Client: A phenylalanine sits on a loop of this target, just ahead of two glycines and beside strands rich in methionine. What does such a site want from a minibinder?

The target is a bacterial TfoX N-terminal domain-containing protein: MAYDEKIAQRIRNQIKNLDDVREKKMFGGLAFMVNGKMSFAVGSDDVMFRIDPKIHEQEVKKAGCSTTTMGGKSYKGYIDVEKESLQKESELKYWIGLALDFNEQIMITDYKKTD

The starting binder is: LREQARAILARGDEPLSEAETNGAQRVAERLAAAPDQSPDTQNLFFQLLFGVRMAREGVRRRKAQ

Backbone model:
Amino acid sequence: MAYDEKIAQRIRNQIKNLDDVREKKMFGGLAFMVNGKMSFAVGSDDVMFRIDPKIHEQEVKKAGCSTTTMGGKSYKGYIDVEKESLQKESELKYWIGLALDFNEQIMITDYKKTD
Amino acid sequence: LREQARAILARGDEPLSEAETNGAQRVAERLAAAPDQSPDTQNLFFQLLFGVRMAREGVRRRKAQ
């Protein structure tokens, strides 16, 4: 199995009260789409979280965190967190919270002015 | 550009091959640089970034042997 099912289940448990969550198996991992927007993706050894790029550099300094890179480029706002750093429920909740906060900001930035 | 990304994503849930990874990376880089950063564009980028990462983590493990 290419993604860690135990972490995936822990994520499901923590977000079970959200109304619009979809899971998508992709590339051997499992991605979570919240309110139509991709927020986190579970791999075999870590979870990629999409967070506010403005806080990226402070958050990446935390244990077990690294910037997601592709082709030698770093993509701020996309942080890989090792599963060893997500073993406590409070740790997992922290990262899920950052990702969900940013998920809501994307929608707010585009639609808040119509309120 | 989005259609190219969707075609890559439609292939099922297996890890990308080496050739597919290079193509996915090029499309993802174009998505990141696109002037249109709508939620749809950002979703496609997220998925391709993750796919490239997953494929290259496997390659890195083989090289470490």

Consultant: That loop residue is the target's F27. The binder meets it mainly with a loop of its own and lays helix 3 across the neighbouring strands. All structures and binding outcomes here are predictions, with no measurements behind them.

Client: Take the binder mutant D13Y/R53Y. D13, in the loop, touches the target's K25 and M26, while R53, in helix 3, forms salt bridges with its D46 and D80.

Consultant: Predicted binding is about the same, so the starting design remains the current lead. Y13 keeps the backbone hydrogen bonds to the target's F27 and G28. Y53 hydrogen-bonds to the target's D46 and lies against M48 and D80, which may offset the lost salt bridges.

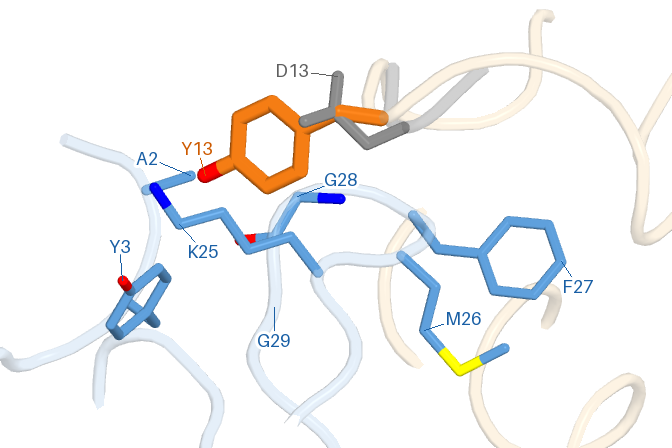
D13Y near the target's K25 to G29, with the old side chain gray, the new one orange and target residues blue. Only one of the repeated predictions is pictured each time, with dashes for its possible hydrogen bonds; a bond that most other predictions lack is treated as absent in the text.

Client: What about N43D/G58A, both in helix 3? N43 hydrogen-bonds to the target backbone at G36 and M38; G58 has no lasting contact.

Consultant: This is predicted to strengthen binding greatly, and it becomes the current lead. D43 keeps the M38 bond and rests against the target's K37, while A58 stays clear of the target. An acid may suit that lysine, and alanine may steady the helix, but this pair cannot separate the two.

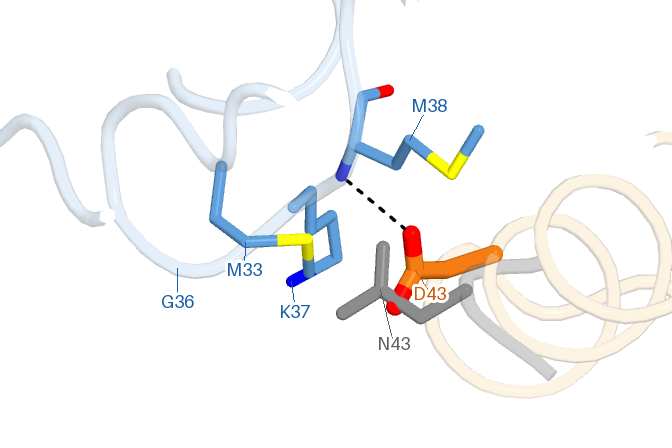
N43D beside the target's G36, K37 and M38.

Client: And T21V/P39N? T21 in helix 2 makes no regular target contact, and P39 in helix 3 touches the target's K37, I106 and D110.

Consultant: The pair is predicted to improve binding, so both substitutions carry forward. N39 keeps those neighbours and adds a hydrogen bond to D110. That could help, though V21, still off the interface, might act through the binder's fold.

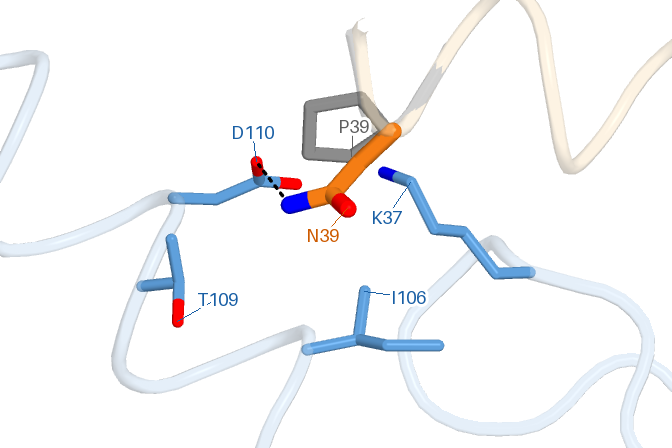
P39N among the target's K37, I106 and D110.

Client: How does G12S/E57P fare? G12 in the loop grazes the target's K25 to F27, and E57 in helix 3 brushes its S44.

Consultant: It is predicted to weaken binding sharply and is dropped. S12 only skims the target's F27, P57 loses contact, and the binder's Q47 loses its hydrogen bond to the target's K24. Proline probably disturbs the helix, although serine may share the blame.

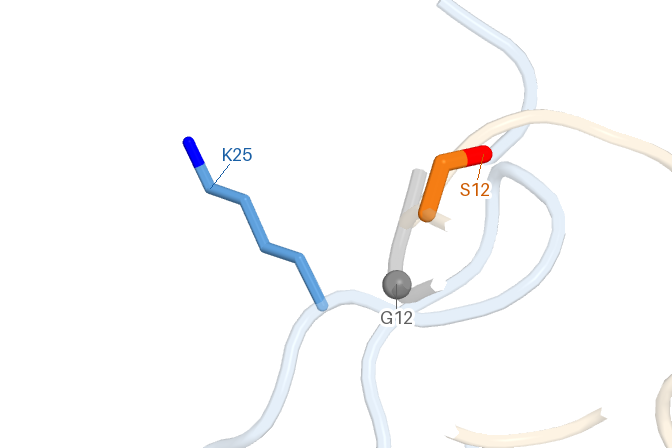
G12S near the target's K25.

Client: R53P replaces the arginine that pairs with the target's D46 and D80 and leans on its M48. What happens?

Consultant: Binding is predicted to be severely impaired, so arginine stays. P53 scarcely reaches the target's M70, and both salt bridges vanish. Proline also lacks the backbone hydrogen a helix uses, so the cost probably combines lost contacts with strain.

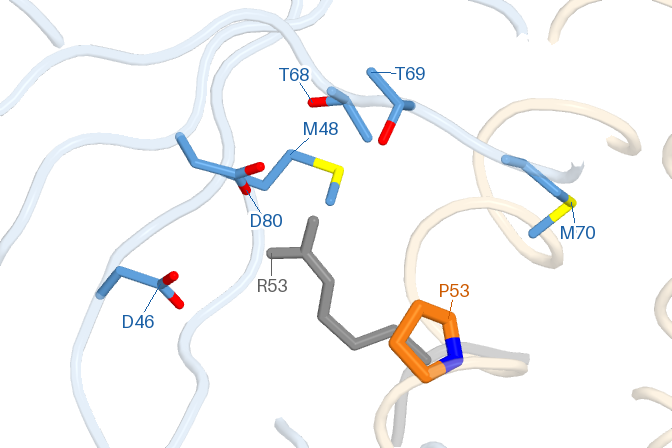
R53P with the target's D46, M48, M70 and D80.

Client: What of D43A? The aspartate touches the target's K37 and bonds to its M38 backbone.

Consultant: That is predicted to weaken binding, and the current lead stands. A43 still touches K37, but a methyl group cannot make the hydrogen bond, which suggests a polar side chain is useful here.

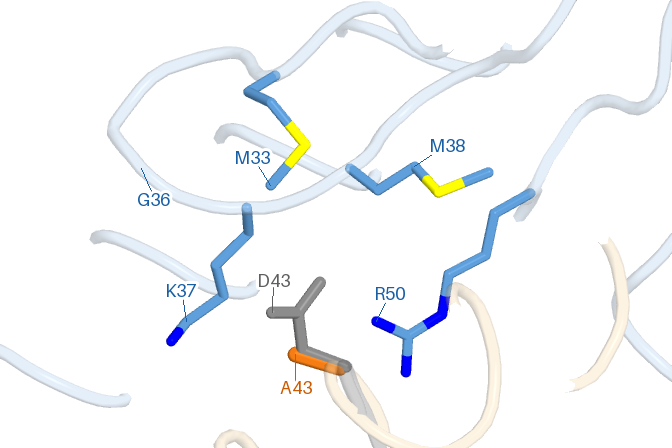
D43A beside the target's K37 and M38.

Client: Consider N39Q/R53W. N39 hydrogen-bonds to the target's D110, and R53 holds its two salt bridges.

Consultant: This mutant is predicted to impair binding heavily and is set aside. Q39 bonds to the target's R50 instead, while W53 covers the target's D46 and M48 and bonds to D80. Covering acids without a countercharge may be costly, but the tyrosine mutant was tolerated, so bulk or Q39 could matter too.

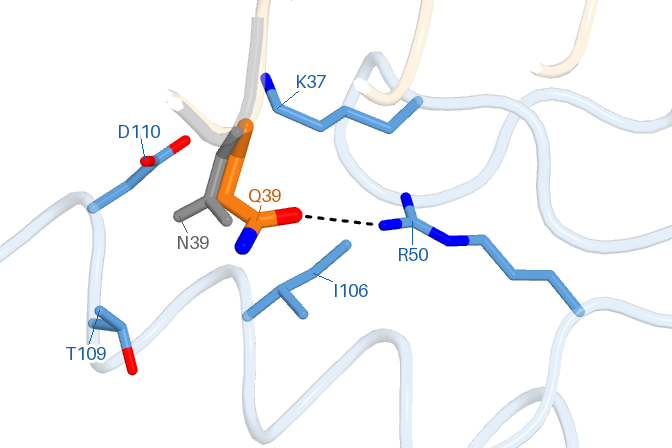
N39Q near the target's K37, R50, I106 and D110.

Client: And Q25E/N39P? Q25 in helix 2 rests on the target's M70, and N39 has that bond to D110.

Consultant: Predicted binding holds level, and neither substitution is kept. E25 adds a hydrogen bond to the target's G71 backbone, while P39 gives up the one to D110. The effects may cancel, or both may be small.

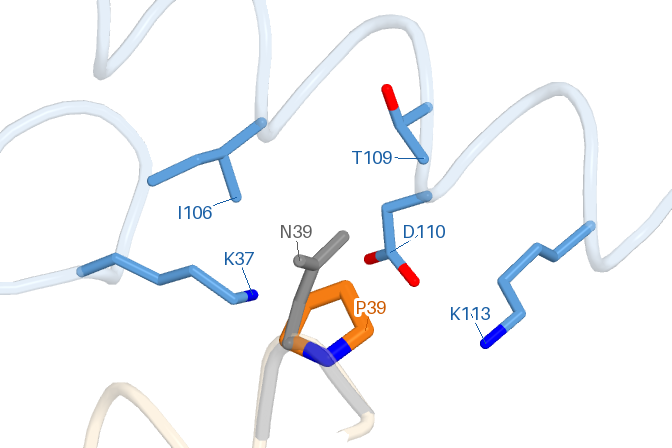
N39P facing the target's K37, I106 and D110.

Client: What does F50L do? The binder's F50, in helix 3, nestles among the target's M26, G29, M38, A41, V42, G43 and M48.

Consultant: Leucine is predicted to weaken binding, so phenylalanine remains. L50 retains the methionines and A41 but misses G29, V42 and G43. This hydrophobic pocket appears to need the reach of a ring.

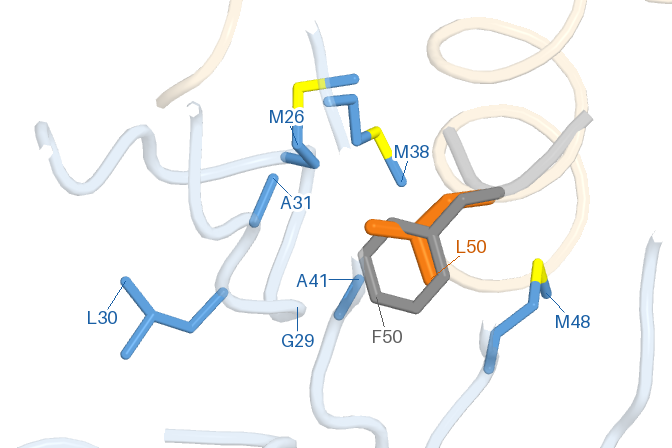
F50L amid the target's M26, M38, A41 and M48.

Client: Then N39K/Q47V? N39 bonds to the target's D110; Q47, in helix 3, bonds to its K24 and touches M26 and M38.

Consultant: A large loss of binding is predicted, leaving the current lead in place. V47 keeps the methionine contacts, but both hydrogen bonds go, as does a salt bridge from the binder's D40 to the target's K37. Those polar losses are a plausible cause, with neither substitution singled out.

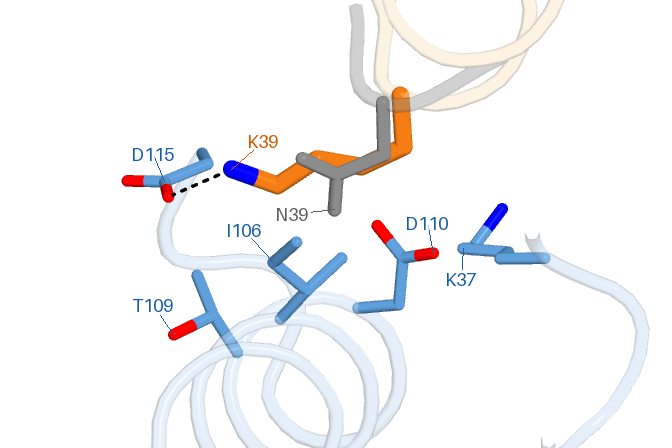
N39K near the target's K37, I106 and D110.

Client: How about N39P/D40E? Alongside N39 and its bond to the target's D110, D40 pairs with the target's K37 but sits near D110's like charge.

Consultant: There is no real change in predicted binding, so the mutant is not adopted. P39 touches only D110, and E40 hardly meets K37. The lost bond and salt bridge seem dispensable, perhaps because repulsion eases too.

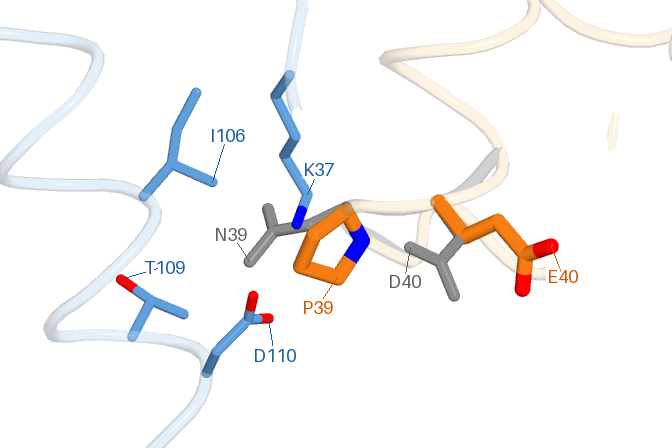
N39P/D40E with the target's K37, I106 and D110.

Client: And F46L? The binder's F46, a helical turn from F50, contacts the target's M38, S39, M48, R50 and Y78.

Consultant: It is predicted to impair binding and is discarded. L46 no longer reaches S39 or M48, and the binder's L49 slips off the target's Y78. Leucine probably underfills the space.

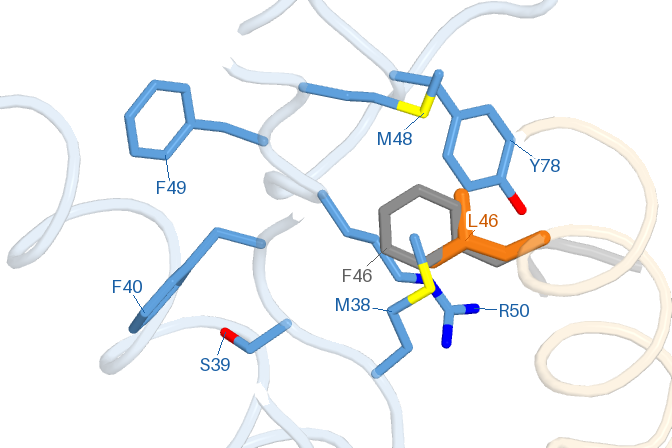
F46L against the target's M38, S39, M48, R50 and Y78.

Client: What about G12A, at the loop glycine that lightly brushes the target's K25, M26 and F27?

Consultant: Alanine is predicted to strengthen binding and joins the current lead. A12 packs against F27 and makes a backbone hydrogen bond with it, while the binder's D13 releases its bonds to that target loop. The methyl group probably gives a snug nonpolar contact. Serine did not make it, though that mutant also carried a proline.

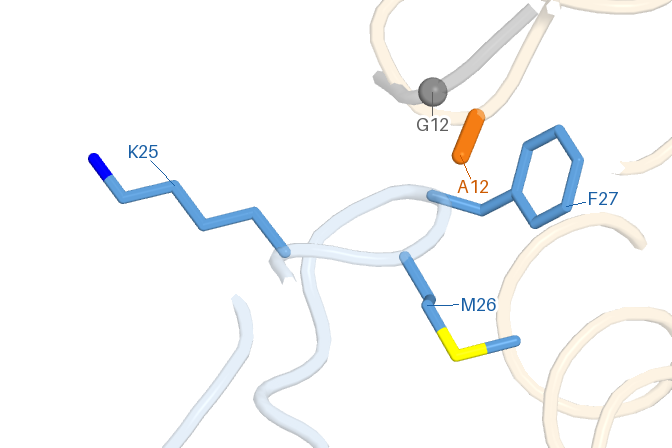
G12A beside the target's K25, M26 and F27.

Client: F50Y adds a hydroxyl to the ring in the pocket lined by the target's M26, M38 and M48. What follows?

Consultant: Binding is predicted to be essentially unchanged, and F50 is retained. Y50 fills much the same pocket and hydrogen-bonds to the target backbone at L30 and V42. Those bonds may merely repay the cost of taking the hydroxyl out of water.

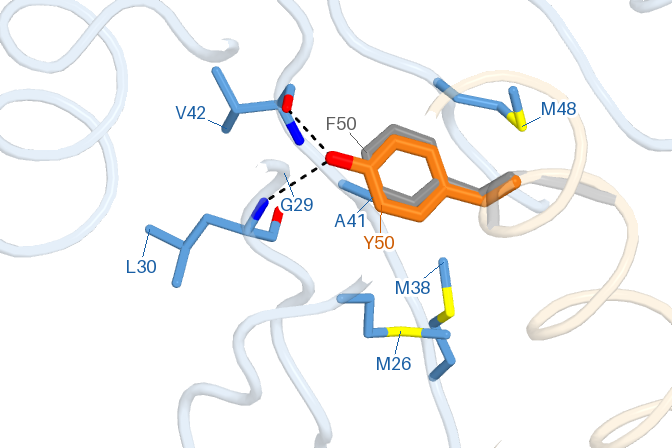
F50Y among the target's M26, L30, M38, V42 and M48.

Client: And V52E/R53M? V52 in helix 3 touches the target's M70, next to R53's salt bridges.

Consultant: Together they are predicted to weaken binding greatly, so neither stays. E52 still lies on M70, and M53 touches the target's D46 and M48 without any charge pairing. Adding an acid while removing a base probably suits this acidic patch poorly.

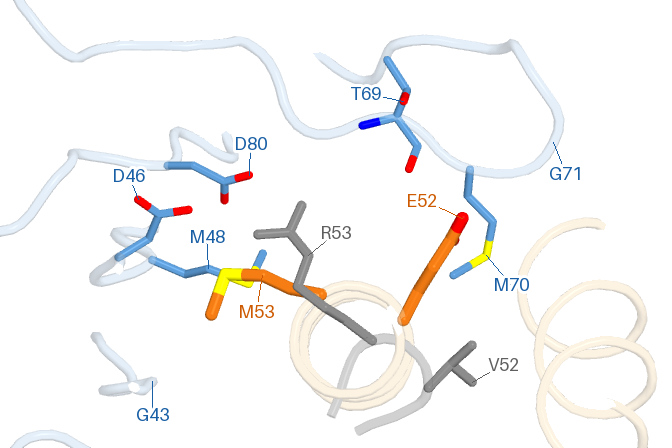
V52E/R53M near the target's D46, M48, M70 and D80.

Client: What of Q47I/G51Y? Q47 bonds to the target's K24, and G51 in helix 3 just grazes its M26 and F27.

Consultant: Much weaker binding is predicted, and the current lead is unchanged. I47 cannot bond to K24. Y51 presses on M26 and F27, and the binder's A12 loses its hold on F27. Tyrosine may crowd that loop, though both mutants lacking Q47 fare badly.

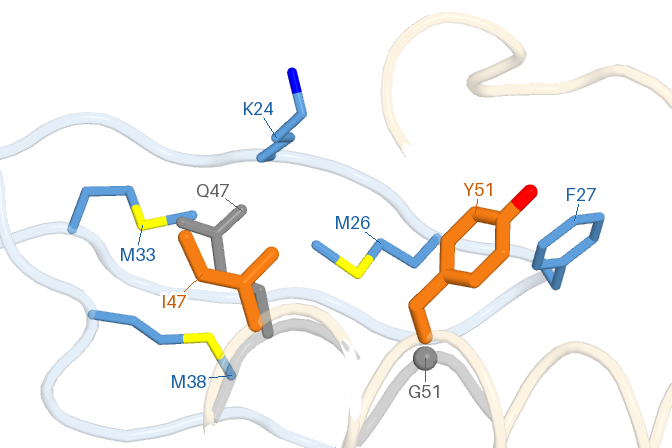
Q47I/G51Y with the target's K24, M26, F27, M33 and M38.

Client: How does F45R do? F45 in helix 3 lies against the target's Y75 and Y78.

Consultant: Arginine is predicted to impair binding severely and is rejected. R45 makes only glancing contact with the tyrosines, so the lost aromatic packing is the likely reason.

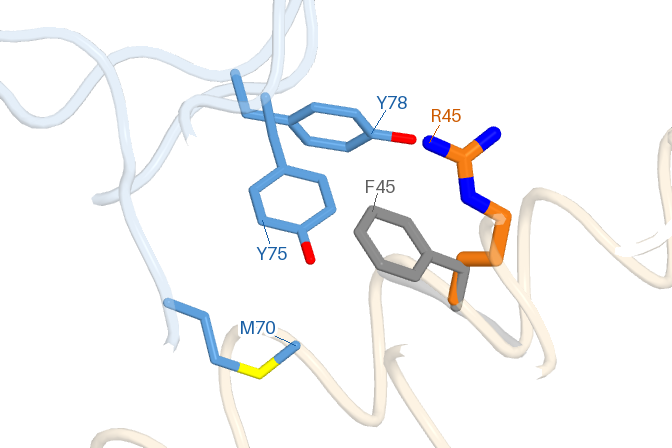
F45R beside the target's M70, Y75 and Y78.

Client: D43N restores the original residue where aspartate touches the target's K37 and bonds to its M38 backbone. Does it matter?

Consultant: Predicted binding stays about level, and D43 is kept. N43 preserves the backbone bond that alanine lost, although the binder's D40 loses its salt bridge. Hydrogen bonding therefore seems more important here than charge, hinting that G58A contributed much of the earlier gain.

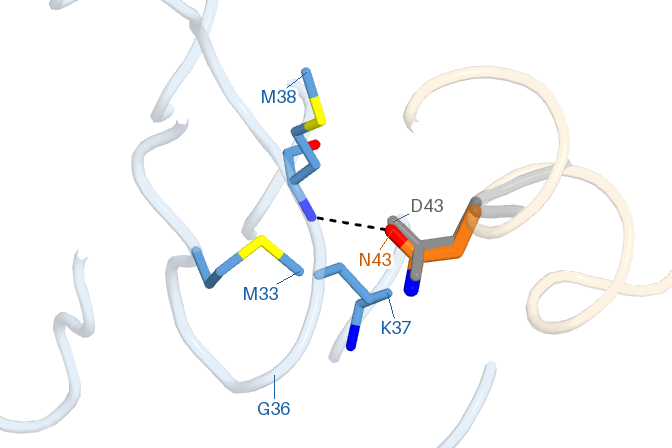
D43N next to the target's G36, K37 and M38.

Client: And A7R, in helix 1, where alanine has no persistent target contact?

Consultant: It is predicted to leave binding much as it was, so A7 remains. R7 does not engage the target either, presumably because it lies too far away.

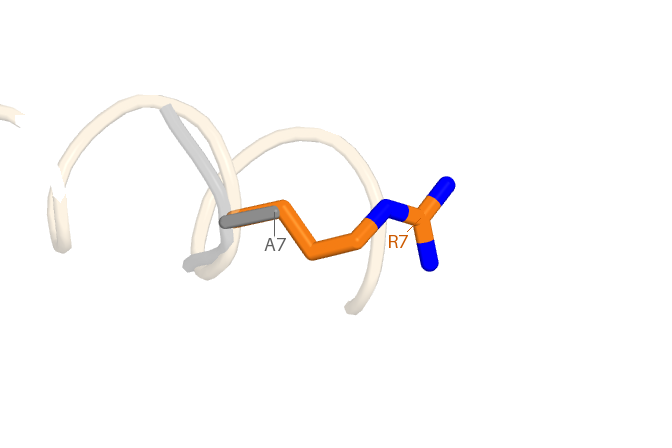
A7R, with no target residue near enough to be drawn.

Client: Which design comes out best overall?

Consultant: The one carrying G12A/T21V/P39N/N43D/G58A, predicted to bind far better than the start: LREQARAILARADEPLSEAEVNGAQRVAERLAAAPDQSNDTQDLFFQLLFGVRMAREAVRRRKAQ

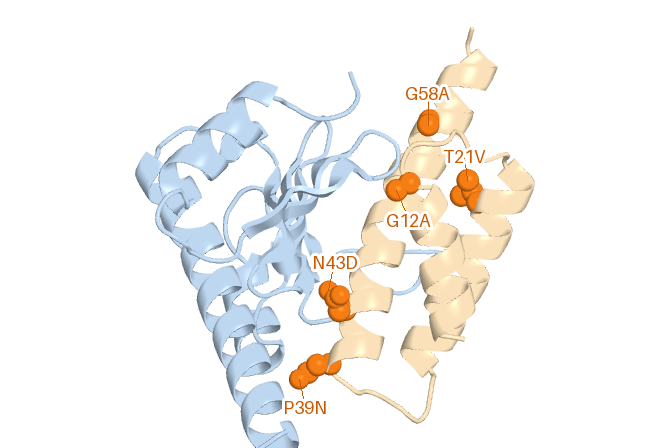
The final complex, with the target pale blue, the binder pale orange and side chains that differ from the start as orange spheres.

Client: So what does this target want from a binder?

Consultant: The predictions favor an aromatic core on helix 3: F45 against the target's two tyrosines, F46 over its M38 and M48, and phenylalanine or tyrosine at binder position 50. Around that core, they favor arginine at 53 facing the target's D46 and D80, aspartate or asparagine at 43 for its M38 backbone, and probably glutamine at 47 for its K24. Alanine at binder position 12 suits the target's F27, and alanine at 58 may support the helix.

They argue against shrinking the binder's F46 or F50 to leucine, putting arginine at 45, or placing proline late in helix 3. Less certainly, since those substitutions came in pairs, they disfavor bulk at 51 and an acid at 52. An extra hydrogen bond alone does not guarantee stronger predicted binding.